Designing an antibody Fv against a Plasmodiophora brassicae glutaredoxin domain

The site on this glutaredoxin domain-containing protein from Plasmodiophora brassicae is crowded with lysines and arginines, right beside a patch of hydrophobic and aromatic residues. A binder has to cover both, and make up for the water it strips from those charges.

Target sequence: MGSSSSKVQLTPEQVTDQYIKSAFIVMFSRTWCLYCKRLKKLLRQLNVDVAIIEVNKHENGSAIMNVLPSISGCQTTPQLFVGGQFVGGSDDVHRLHAEGKFLPLIEERRSSWNK

Starting Fv: VH: EVKLVESGGGLVKPGGSLKLSCAASGFTFSKYDMSWVRQTADKRLEWVASIIPDGSPYYSGSVKGRFTISRDIARNILYLQMSSLRSEDTAMYYCAREGDLDDQLEHWGQGTLVTVSS VL: DVVVTQTPLSLPVSLGDQASISCRSSEVLSSSSGISFLEWYLQKPGQSPKLLIYKASNRFPGVPDRFSGSGSGTDFTLKISRVEAEDLGVYYCFDDSRETYKFGGGTKLEIK

All structures and binding outcomes here are computed, not measured. Numbering is sequential along each chain. Binder residues are marked heavy or light, and unmarked residues belong to the target.

1. The heavy S56Y form is predicted to grip the target far less tightly than the starting Fv. This CDR-H2 serine only grazes K40, and with tyrosine the model finds no reliable binding pose. The ring may be too bulky here, though there are no new contacts to confirm that.

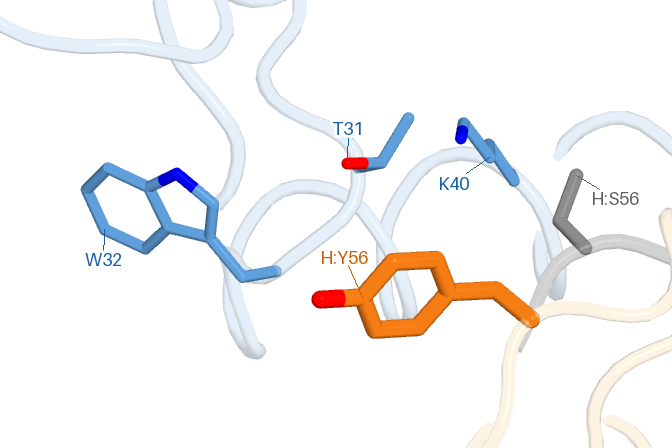
Heavy S56Y near target T31, W32 and K40, with the old side chain gray, the new one orange and target residues blue. Only one of the repeated predictions is pictured each time, with dashes for its possible hydrogen bonds; the description keeps to bonds found in a majority of the models.

2. With heavy P53D, predicted binding drops sharply. The CDR-H2 proline rests against R44, while the aspartate design has no dependable pose. An acid could in principle pair with that arginine, so I suspect proline's packing or its restraint of the loop matters more than added charge.

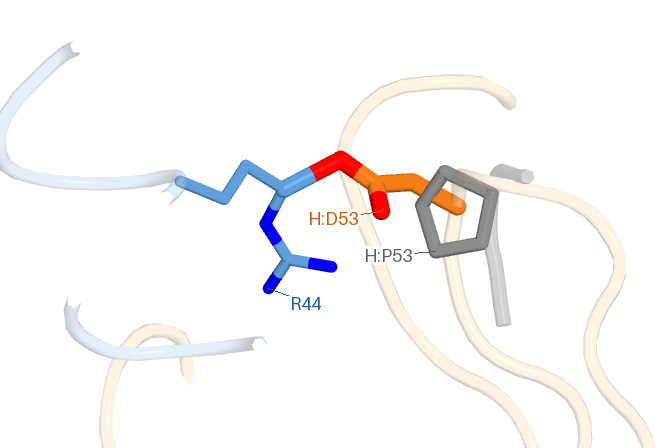
Heavy P53D beside target R44.

3. For heavy Y58R, the prediction is weaker binding than the start. This CDR-H2 tyrosine lies across T31, W32, C33, L34 and K37, and hydrogen bonds to K40. Arginine keeps only the K37 packing and puts a positive charge near that lysine, while heavy W47 loses L34. Contacts gained elsewhere, including heavy L101 against L42, apparently do not compensate.

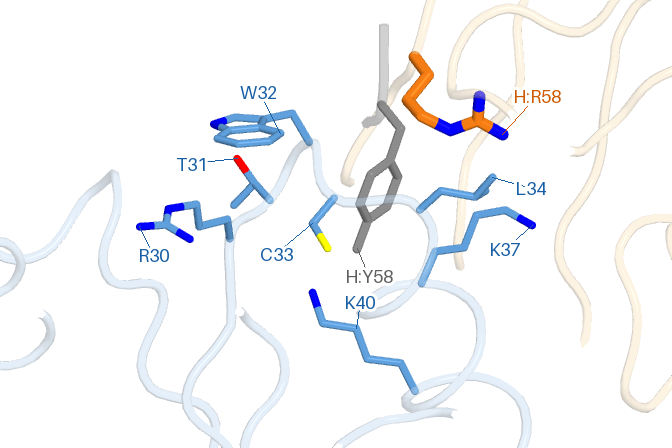
Heavy Y58R among target R30, T31, W32, C33, L34, K37 and K40.

4. Light Y101H is predicted to harm binding. The CDR-L3 tyrosine touches L34 and hydrogen bonds to K37. Histidine keeps the L34 contact but loses the bond, probably because it cannot reach as far as the tyrosine hydroxyl.

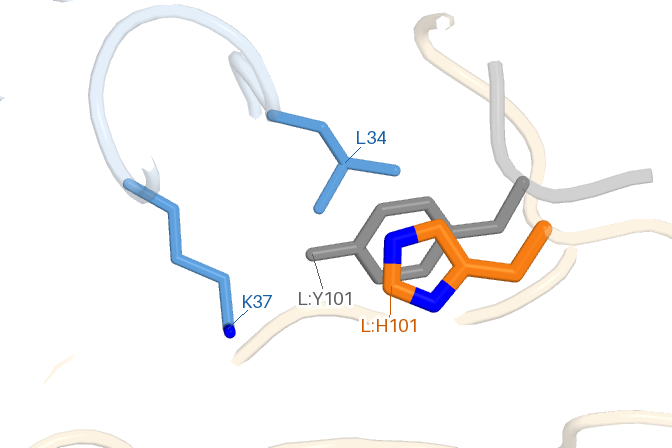
Light Y101H with target L34 and K37.

5. Relative to the start, still the best design so far, light E99I makes a poorer predicted binder. The CDR-L3 glutamate lies against Y35. Isoleucine might seem a reasonable partner for an aromatic ring, but no trustworthy pose emerges, so the cause stays open.

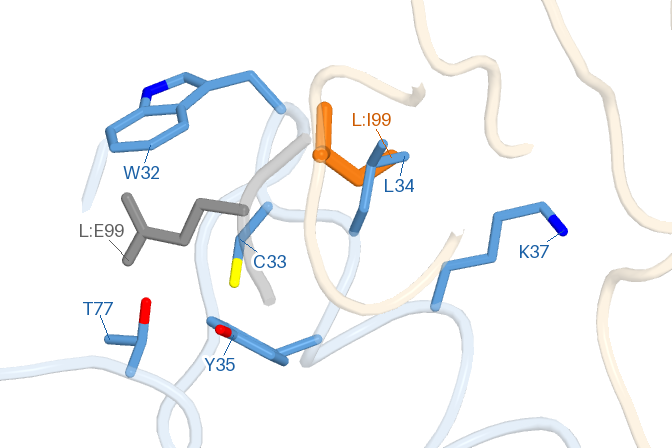
Light E99I laid onto the earlier design's pose, with target W32, C33, L34, Y35, K37 and T77.

6. The light D96W form is expected to grip more tightly, and it becomes the best design so far. The CDR-L3 aspartate holds R38 through a backbone hydrogen bond, with no salt bridge. Tryptophan keeps that bond and adds packing against R38. A broad ring suits arginine's flat, charged end, which may outweigh the loss of light F37's packing with R38 and light S32's bond to R95.

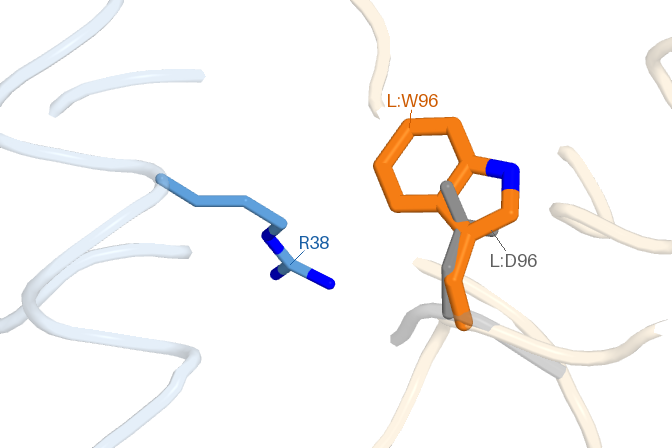
Light D96W beside target R38.

7. Given light Y101D on that new background, modelled binding drops. Aspartate still touches L34 but loses the K37 hydrogen bond, just as histidine does. Together, the two replacements suggest that tyrosine's reach matters and that a negative charge cannot stand in for it.

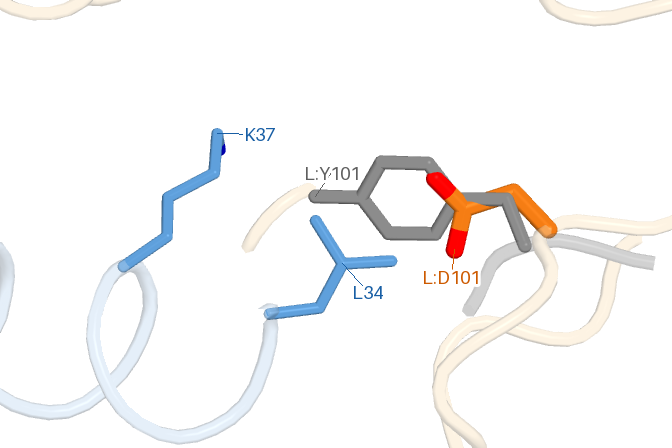
Light Y101D with target L34 and K37.

8. For heavy S50P, the prediction is much weaker binding than the best design so far. The serine, at the start of CDR-H2, sits against K37, and the proline design yields no reliable pose. Proline removes a backbone NH and restricts backbone angles, so it may distort the support for this loop.

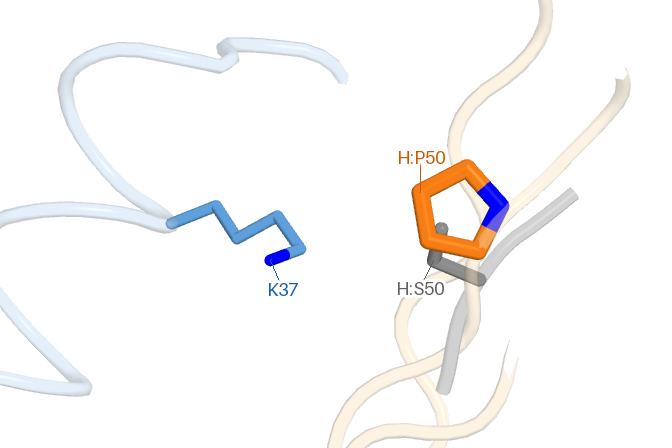
Heavy S50P beside target K37.

9. Light S33Y is predicted to benefit binding and is carried forward with light D96W. The CDR-L1 serine has no stable target contact, whereas tyrosine reaches H94, R95 and A98. The likely gain is extra buried surface on a helix outside the main lysine cluster.

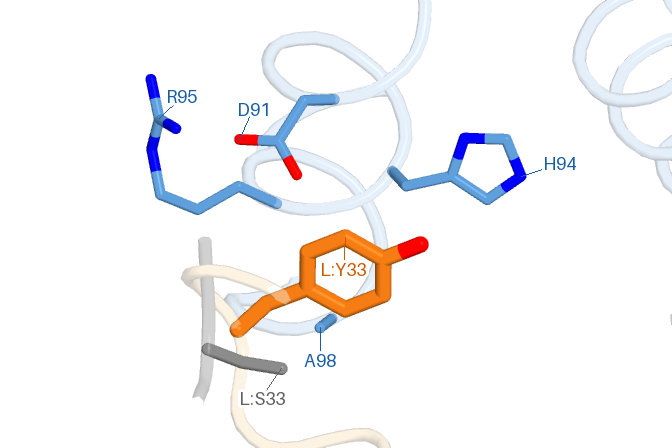
Light S33Y with target D91, H94, R95 and A98.

10. Relative to the best design so far, heavy I52W makes a far poorer predicted binder. This CDR-H2 isoleucine nestles against K37 and K40, whose long hydrocarbon stems suit an aliphatic partner. Tryptophan gives no convincing pose, plausibly because it overfills the space.

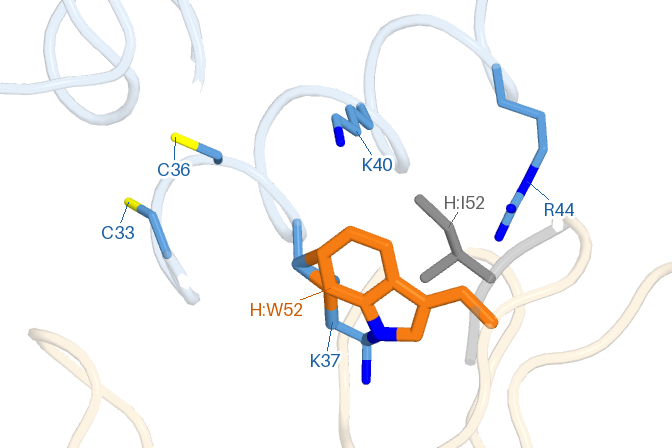
Heavy I52W among target C33, C36, K37, K40 and R44.

11. The light S31G form is predicted to grip about as tightly, and it is not kept. The CDR-L1 serine only brushes D91, and glycine makes no lasting contact. Nearby, light Y33 trades H94 for target E99. This serine's side chain seems to contribute little.

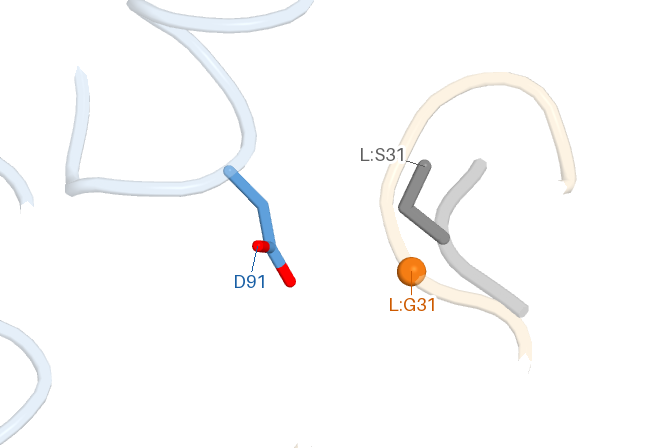
Light S31G beside target D91.

12. With light F37Y, computed binding rises, and the replacement joins the two already kept. On this background neither ring makes a steady target contact from its CDR-L1 position. Backbone hydrogen bonds appear elsewhere, between light S32 and D91 and between light E99 and Y35. The added hydroxyl may help settle the light-chain loops, but direct contacts do not explain the gain.

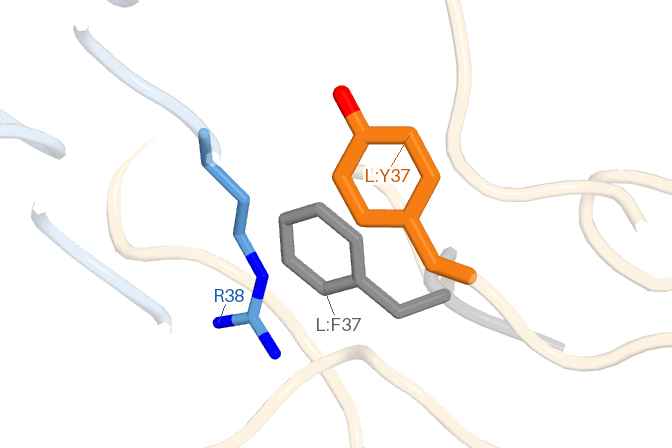
Light F37Y near target R38.

13. For light S97N, the prediction is weaker binding than the best design so far. The CDR-L3 serine skims Y35 and R38, and asparagine skims only R38. Its neighbours lose more: light W96 and light R98 give up backbone hydrogen bonds to R38, as does light E99 to Y35. A small residue here probably lets the loop take the shape those bonds need.

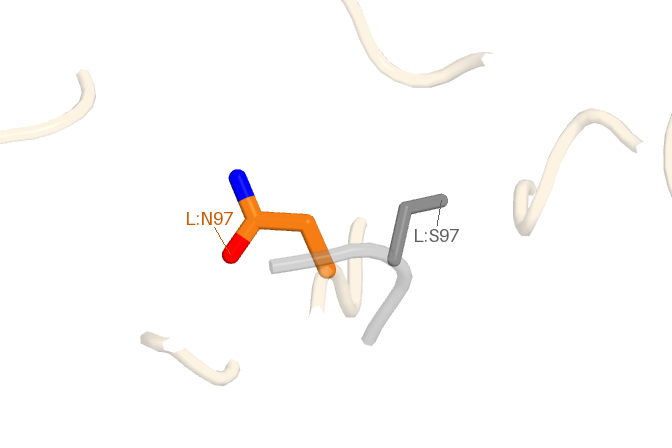
Light S97N, with no target residue close enough to be drawn.

14. Heavy Y58L is predicted to hurt binding. Leucine retains W32, L34 and K37 but loses T31, C33 and the K40 hydrogen bond, and heavy W47 again loses L34. Heavy D54 gains a salt bridge to K40 but also approaches the like-charged target E54. As with arginine, the replacement seems unable to match tyrosine's broad ring and hydroxyl.

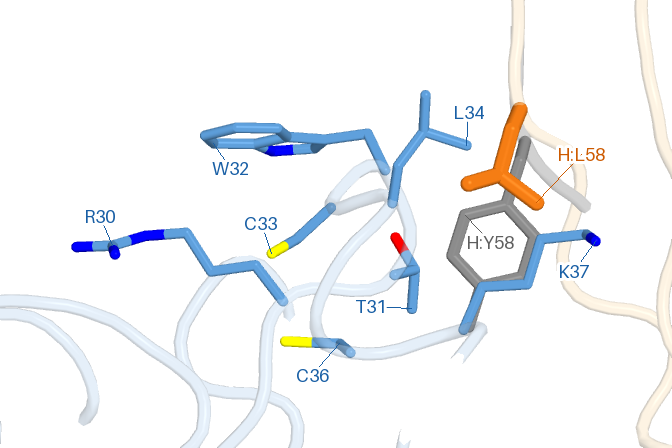
Heavy Y58L among target R30, T31, W32, C33, L34, C36 and K37.

15. Compared with the best design so far, light S32P gives a poorer binder in the model. By now this CDR-L1 serine sits against D91 and makes both backbone and side-chain hydrogen bonds to it. Proline keeps only the packing. It has neither an NH nor a hydroxyl to offer the acid, which likely explains the decline.

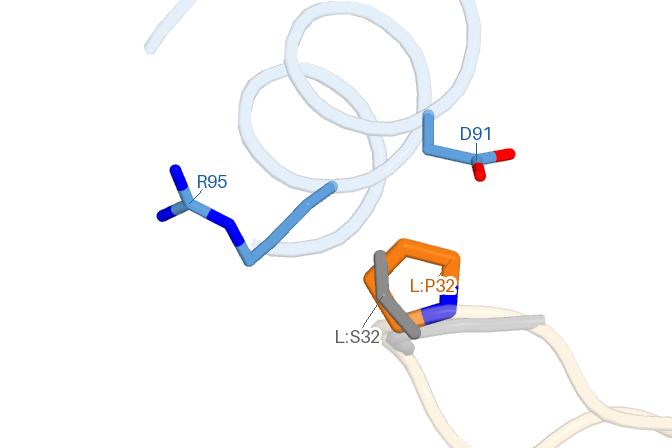
Light S32P with target D91 and R95.

16. The light Y33P form is expected to grip less tightly. In the best design so far the tyrosine covers D91, H94 and R95, while proline hardly reaches R95. Light R98 also loses its backbone bond to R38, although light Y37 gains packing there. Both serine and proline fare worse than tyrosine, consistent with the ring's coverage being what counts.

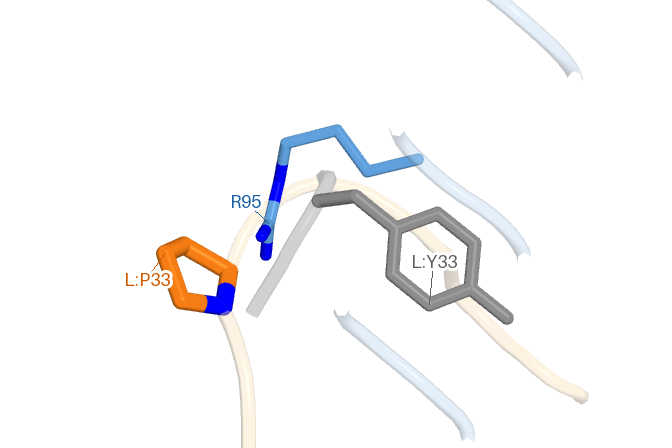
Light Y33P near target R95, with the old binder laid onto the new pose.

The best design overall combines light D96W, light S33Y and light F37Y. It is predicted to bind far better than the start, with a confidently modelled interface.

Final Fv: VH: EVKLVESGGGLVKPGGSLKLSCAASGFTFSKYDMSWVRQTADKRLEWVASIIPDGSPYYSGSVKGRFTISRDIARNILYLQMSSLRSEDTAMYYCAREGDLDDQLEHWGQGTLVTVSS VL: DVVVTQTPLSLPVSLGDQASISCRSSEVLSSSYGISYLEWYLQKPGQSPKLLIYKASNRFPGVPDRFSGSGSGTDFTLKISRVEAEDLGVYYCFDWSRETYKFGGGTKLEIK

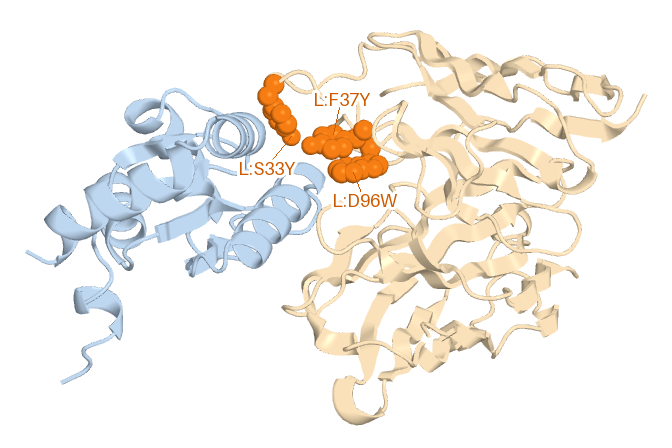
The whole final complex, with the target pale blue, the binder pale orange and side chains that differ from the start as orange spheres.

So what does this target want? The predictions favor an acidic centre surrounded by aromatic packing. Heavy D33, heavy E98 and heavy D103 form salt bridges with K37 and K41, with heavy D33 also reaching R44 and heavy D103 reaching R38. These acids are never replaced, so their importance is inferred from contacts alone.

Around them, keep tyrosine at heavy 58 and light 101, where it both covers L34 and hydrogen bonds to a lysine. The models prefer tryptophan at light 96 against R38, tyrosine at light 33 against H94 and R95, and tyrosine at light 37, apparently for an indirect reason. Serine suits light 32, where it bonds to D91, and light 97, where it seems to preserve the loop's backbone bonds.

Avoid large rings at heavy 52 and heavy 56, proline at heavy 50, light 32 or light 33, and isoleucine at light 99. Nor should you add acids just because the site is basic: aspartate at either heavy 53 or light 101 weakens predicted binding.